Interviewer: Which surface does this minibinder cover? The target is a GCN5-related N-acetyltransferase from Micrococcales.

Target sequence: MSIYRARVANMLLTSEPLGDTPPRPPAGVTLHPIGEQDLADVGRAYWRTYLGTPEEMTLTKATHDVLAAWNGEYGRWLTPGSFLARVNDELSGAILTVDDPPWPDVPRGPFIIDLFVLPDMRRRGIGRALVQAVQYALRTSIGLRVDDSAAEAHMLYISLGFSPAT

Starting binder: VNLLAMSLDELIRYLHENYRDEAEDIADNSENADDDRSVYSVRRRRDAADDDEDGEDELKRRLIEMLYAYFKENGNEEAAEELLRQ

Backbone model:
Amino acid sequence: MSIYRARVANMLLTSEPLGDTPPRPPAGVTLHPIGEQDLADVGRAYWRTYLGTPEEMTLTKATHDVLAAWNGEYGRWLTPGSFLARVNDELSGAILTVDDPPWPDVPRGPFIIDLFVLPDMRRRGIGRALVQAVQYALRTSIGLRVDDSAAEAHMLYISLGFSPAT
Amino acid sequence: VNLLAMSLDELIRYLHENYRDEAEDIADNSENADDDRSVYSVRRRRDAADDDEDGEDELKRRLIEMLYAYFKENGNEEAAEELLRQ
């Protein structure tokens, strides 16, 4: 529990189901379902993503958080809705999706709990491709929360058909 | 069309309907990414207590500014000026 945790206003977004069009990842990017054998690598990428930011955590904490998600602490892990991205065989990003997260202010159903792309891999459309992969795989309404102040992220979600939940 | 007069929900839906390709390009290739935070800013649960109308107005202005900058960068001066007149 953090007594001095900064408050960040955020909102719940949901998307309508997309059609049957498969995702089109950028050239040189491949998308892969996350399996148990990937969790350590995903944890390291999660840690690297926030290194040097206000949300920095230790490698141990990042790895434990990914394992907690895999083990259902944040809702049932959705294997068909969770992907990693690779560029030149290196993990470059990931999207973690669960069913029915335990928080009372989110709707039931699929919910994206993390989306990250390594800093040196950004601005290549990898984040878009990851969200598209989830939308294509699940073909149902999907929720996520995003900071109100994150205008660039909102542009991504707008392009993908997300809108504020009512 | 007065974009700033729309609710945030109305503006987001309007941008998706009318500027979907531009929003995708902005998101994929943003030169103004926030260096202090994750670009995607996904949160798990509601951490903030306040419904802040000033925060929503600021997001609306920022979204419109990003479209304006996009049109300027791509030489579409008429589209950029149209955003400011609304």

Designer: The binder's first and third helices cover the target helix from Ala151 to Ser159, while its middle segment lies along the target strand around Leu115. All structures and binding outcomes here are computed, not measured. Mutations are in the binder, and the residues they contact are the target's.

Interviewer: The starting design is our reference. Its Arg20 hydrogen-bonds to Ser159, Asp28 pairs with Arg128, and Arg45's backbone bonds to Asn10. With R20E+D28V+R45Y, which way would binding move?

Designer: Downward, by prediction. Glu20 loses the hydrogen bond, Val28 cannot form a salt bridge, and Tyr45 only grazes the target. The lost polar contacts may explain it.

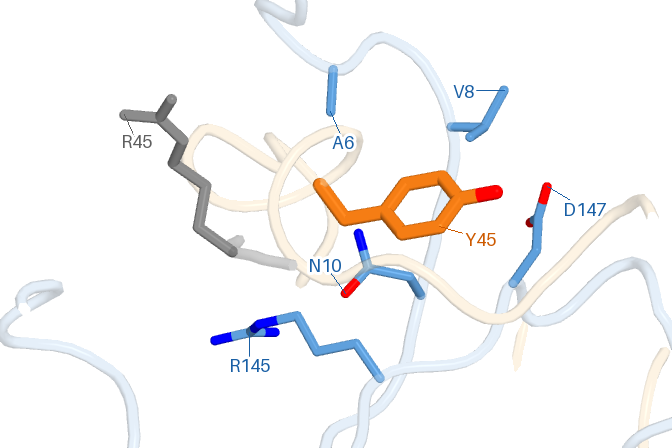
R45Y near target Asn10 and Arg145, with the old side chain gray, the new one orange and target residues blue. Dashes in these pictures mark polar contacts in a single prediction; the text goes by what most predictions agree on, which may be fewer bonds.

Interviewer: Is S38N+R45K+L59N a good idea? Besides that Arg45 contact, Ser38 touches Tyr50, and Leu59 meets Asp148, Ala151 and His154.

Designer: Neither good nor bad; predicted binding holds steady. Asn38 bonds to Tyr50, Lys45 reaches Trp103, and Asn59 slides toward Ser149. Gains and losses may cancel.

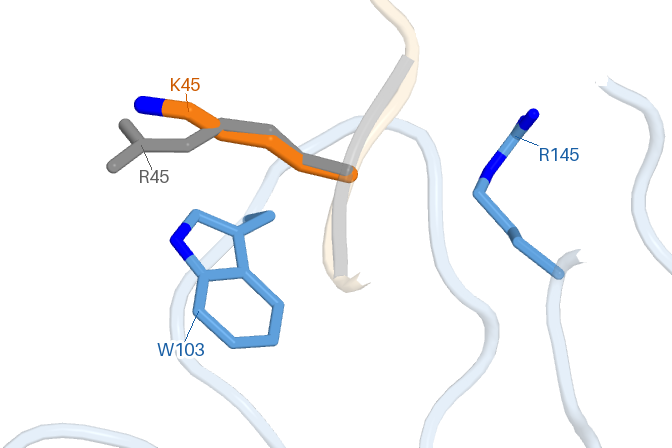
R45K with target Trp103 and Arg145.

Interviewer: Val39 touches Arg122, Tyr40 nestles among Leu115, Phe116, Val117 and Leu156, and Val42 meets Ile113. Does V39H+Y40R+V42Q improve affinity?

Designer: No, predicted affinity drops. The binder shifts, His39 bonds to Tyr157, and Gln42 loses contact. Arg40 leaves for Glu55, plausibly because a charge suits that greasy pocket poorly.

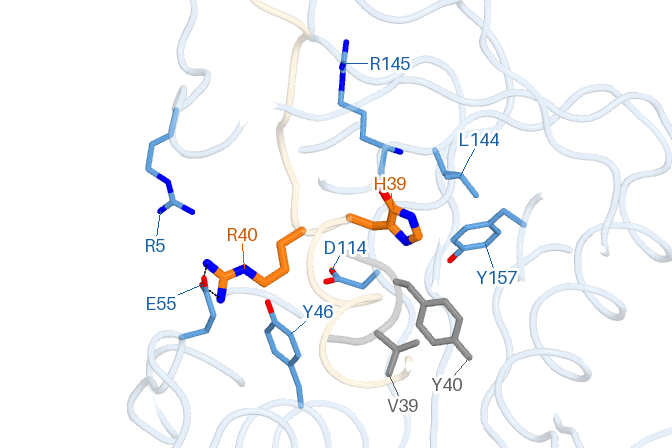
Y40R and V39H with target Glu55 and Tyr157.

Interviewer: Is I26V+R43W+L67I an improvement? Ile26 rests on Met155, Leu67 brushes it, and Arg43 pairs with Glu55 and Asp147.

Designer: No, a predicted step backward. Val26 and Ile67 both touch Met155, while Trp43 settles against Tyr46 and Tyr74 as the binder shifts. Aromatic packing may not repay the lost salt bridges.

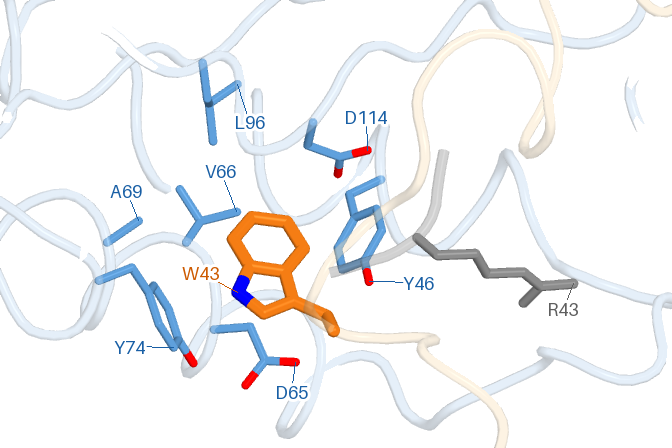
R43W among target Tyr46, Asp65, Tyr74 and Asp114.

Interviewer: Arg20 bonds to Ser159's backbone, Arg37 skims Arg122, and Ala49 has no stable partner. Where would R20Q+R37P+A49G take binding?

Designer: Probably nowhere; the prediction stays flat. Gln20 can still donate that hydrogen bond, Pro37 finds Tyr50, and Gly49 stays free.

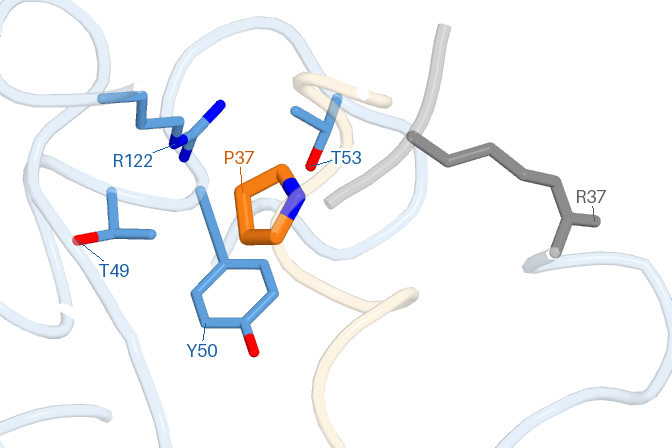
R37P near target Thr49 and Tyr50.

Interviewer: Ala23 sits against Met155 and Ser159, Arg45 bonds to Asn10, and Arg46 grazes Asp105. A23E+R45Y+R46K: good idea or bad?

Designer: Bad; predicted binding falls sharply. Tyr45 adds Trp103 and Lys46 meets Asp105 and Arg145. Glu23 brings bulk and charge against Met155 and Ile158, perhaps prying the helices apart, since binder Leu15, His16 and Arg20 lose contacts.

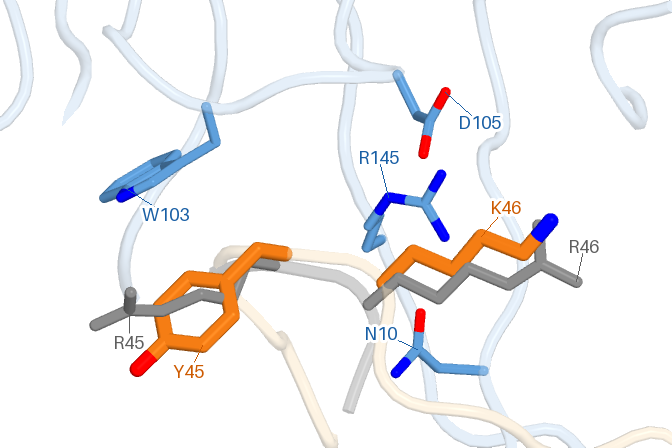
R45Y and R46K with target Asn10, Trp103, Asp105 and Arg145.

Interviewer: His16 bonds to Ile158's backbone, while Asp35 and Glu56 lack steady partners. Does H16R+D35V+E56R raise affinity?

Designer: Yes, predicted affinity improves, and this becomes the reference. Arg16 bonds to Ser163, Val35 packs against Thr49, Tyr50 and Arg122, and Arg56 pairs with Asp148. Putting two idle positions to work probably helps. The middle segment also resettles, with binder Asp36 now beside Leu115.

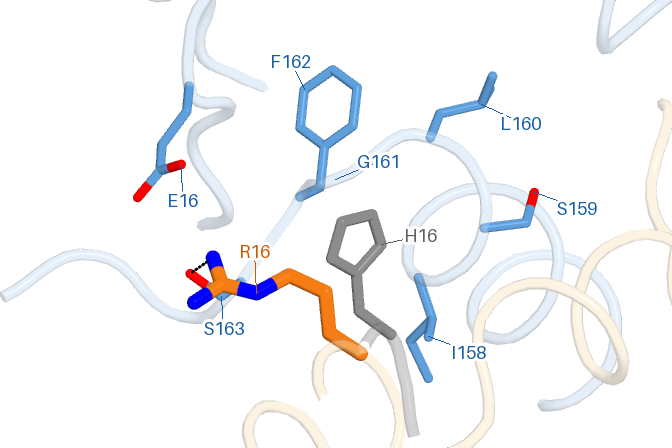
H16R beside target Gly161 and Ser163.

Interviewer: Now Ala23 also touches Ile158, Ser30 meets Glu152, and Asp36 bonds to Leu115's backbone and Tyr157. Does A23V+S30R+D36L beat the reference?

Designer: No, it is predicted to be far worse. Val23 keeps its neighbors, Arg30 loses contact, and Leu36 gains packing around Phe116 but gives up both bonds. Those losses, or crowding at 23, could be responsible.

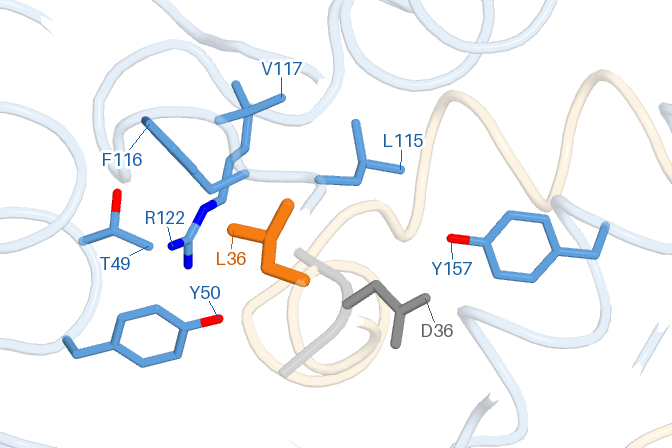
D36L among target Tyr50, Leu115, Phe116 and Val117.

Interviewer: Arg37 lies against Tyr50; Asp52 and Leu67 just brush Ala9 and Met155. Which way with R37M+D52W+L67K?

Designer: Steeply downward, in the model. All three replacements make only glancing contact, and binder Glu31 loses its salt bridge to Arg123 as the binder shifts. The contacts hardly explain so large a fall.

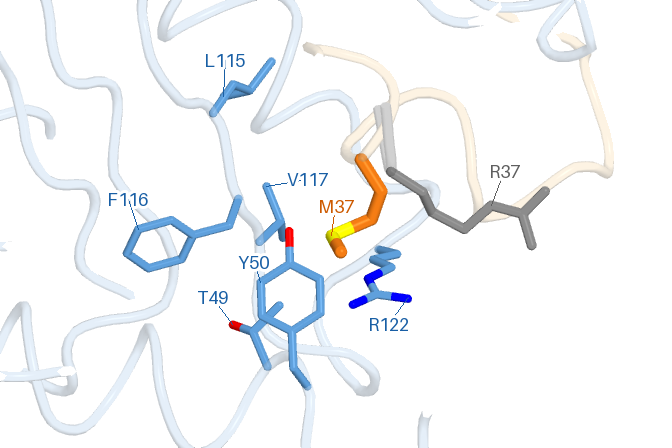
R37M near target Tyr50 and Leu115.

Interviewer: Asp9 touches Pro164, Asn32 bonds to Glu152, and Arg45 sits near the like-charged Arg145. Is D9E+N32F+R45M a good idea?

Designer: No, predicted binding drops. Glu9 adds Met11, and Met45 packs against Trp103 and Phe111. But Phe32 loses the Glu152 bonds and binder Asp34 lets go of Val117, so a dislodged loop may be the cost.

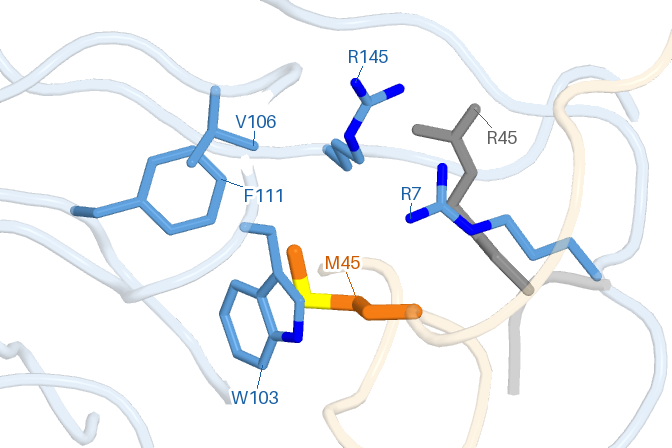
R45M with target Trp103, Phe111 and Arg145.

Interviewer: Ile12 contacts Met11, Ile158 and Pro164, Glu24 meets Arg128, and Leu59 rests on Ala151 and His154. Does I12T+E24F+L59I improve affinity?

Designer: No, predicted affinity plunges. Thr12 loses Met11, Phe24 lies against Arg128 and Ser159, and Ile59 trades His154 for Ser149. A smaller, polar residue at 12 may suit that hydrophobic patch poorly, though nothing isolates it.

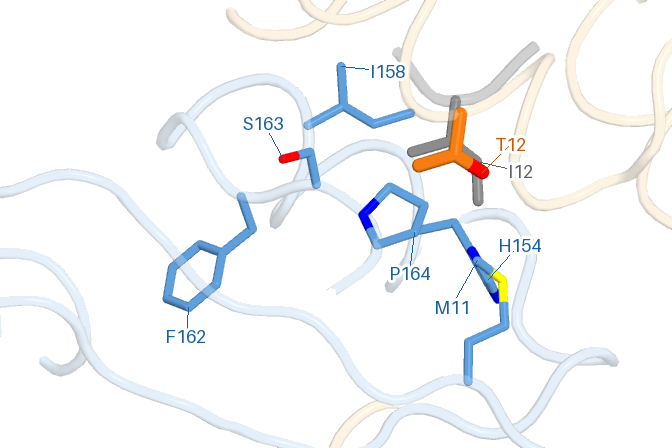
I12T with target Met11, Ile158 and Pro164.

Interviewer: Asn32 holds Glu152, Asp34 bonds to the backbones of Val117 and Gly127, and Val42 now touches Trp103 and Arg145. Is N32E+D34E+V42Q an improvement?

Designer: No, it is predicted to be on par. The longer Glu34 adds bonds to the Arg123 and Ile126 backbones, and Gln42 bonds to Asp105 and Arg145. Repulsion between Glu32 and Glu152 may offset that.

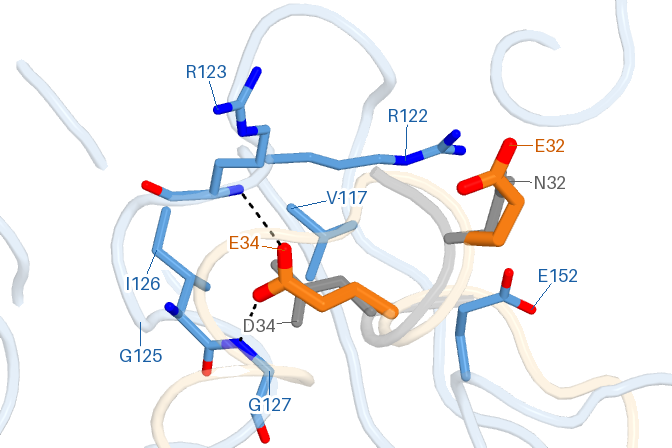
D34E and N32E with target Arg123, Ile126, Gly127 and Glu152.

Interviewer: Ala27 touches Met155 and Leu156, with Asp34 and Leu59 placed as before. Where would A27V+D34Q+L59T move binding?

Designer: Nowhere much, by prediction. Val27 keeps both partners and Thr59 bonds to Asp148's backbone. Gln34 leaves its site, and the contacts don't show why that is tolerated.

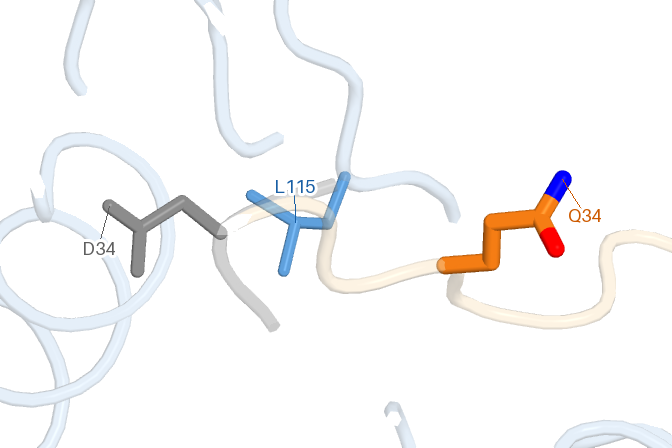
D34Q with target Leu115.

Interviewer: Asp34 holds Val117 and Gly127, Asp36 holds Leu115 and Tyr157, and Val39 now touches Ile113. D34E+D36T+V39H: good idea or bad?

Designer: Good; predicted affinity rises, making this the reference. Glu34 again reaches the loop backbone, Thr36 preserves both bonds, and His39 bonds to Asp65, Asp114 and Ile113's backbone while packing against Tyr74 and Trp103. Glu34 and His39 each appeared earlier without a gain, so context probably matters.

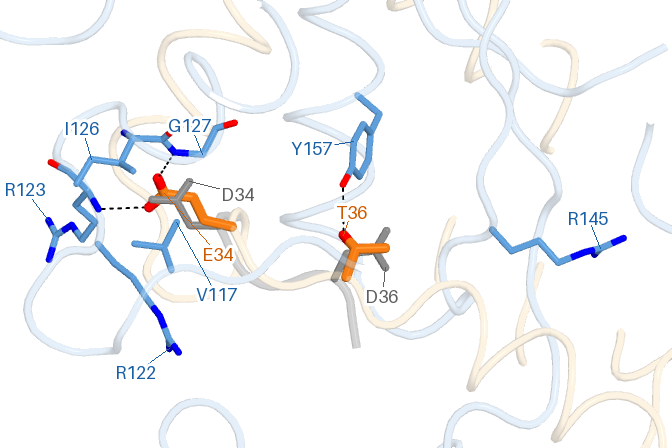
D34E and D36T with target Val117, Arg123, Gly127 and Tyr157.

Interviewer: Leu8 touches Met11, Asp51 has no steady partner, and Met66 covers Ala151, Glu152 and Met155. Does L8A+D51G+M66L improve affinity?

Designer: No, predicted affinity is steady. Ala8 nearly loses Met11 and Gly51 stays free. Leu66, similarly hydrophobic, covers the same patch as methionine.

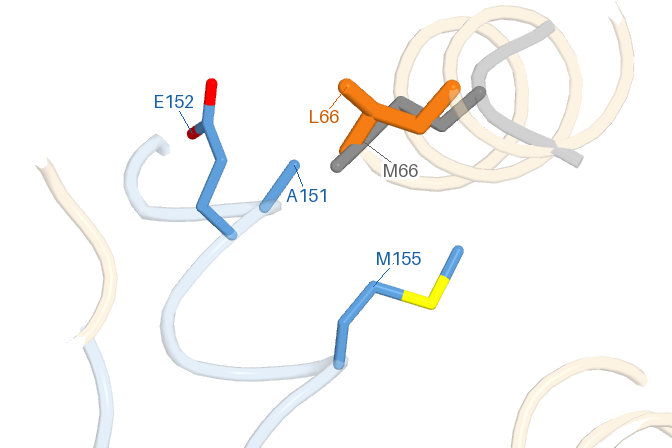
M66L against target Ala151, Glu152 and Met155.

Interviewer: Which design comes out best overall?

Designer: The one carrying H16R+D35V+E56R and D34E+D36T+V39H, whose interface is confidently predicted.

Final binder: VNLLAMSLDELIRYLRENYRDEAEDIADNSENAEVTRSHYSVRRRRDAADDDEDGRDELKRRLIEMLYAYFKENGNEEAAEELLRQ

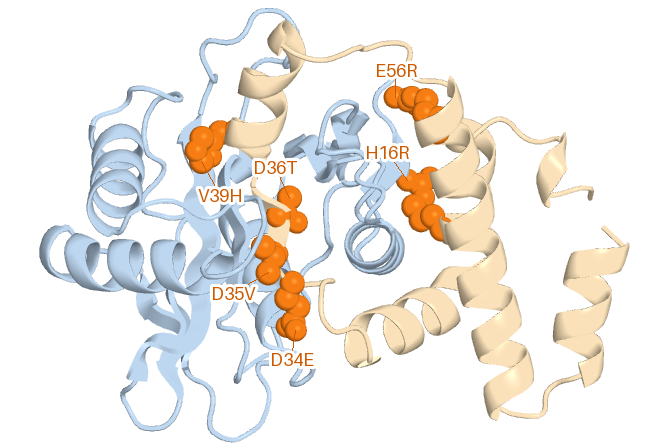
The final complex, with the target pale blue, the binder pale orange and side chains that differ from the start as orange spheres.

Interviewer: What does this target want from a binder?

Designer: The predictions favor hydrophobic cover over its Ala151, Met155 and Ile158, supplied by binder Ile12, a small Ala23, and methionine or leucine at 66. Around that, they favor a hydrogen-bond donor at 20, Arg16 toward target Ser163, and Arg56 opposite target Asp148.

In the binder's middle segment, they favor Glu34 reaching the target's loop backbone, Val35 against Tyr50, a small polar residue at 36 bonding to Tyr157, and His39 in the acidic, aromatic pocket by Asp114.

They argue against enlarging position 23, making 12 polar, and trading polar anchors at 28, 32 or 36 for hydrophobic side chains. Every mutation came with others, so each preference remains an inference.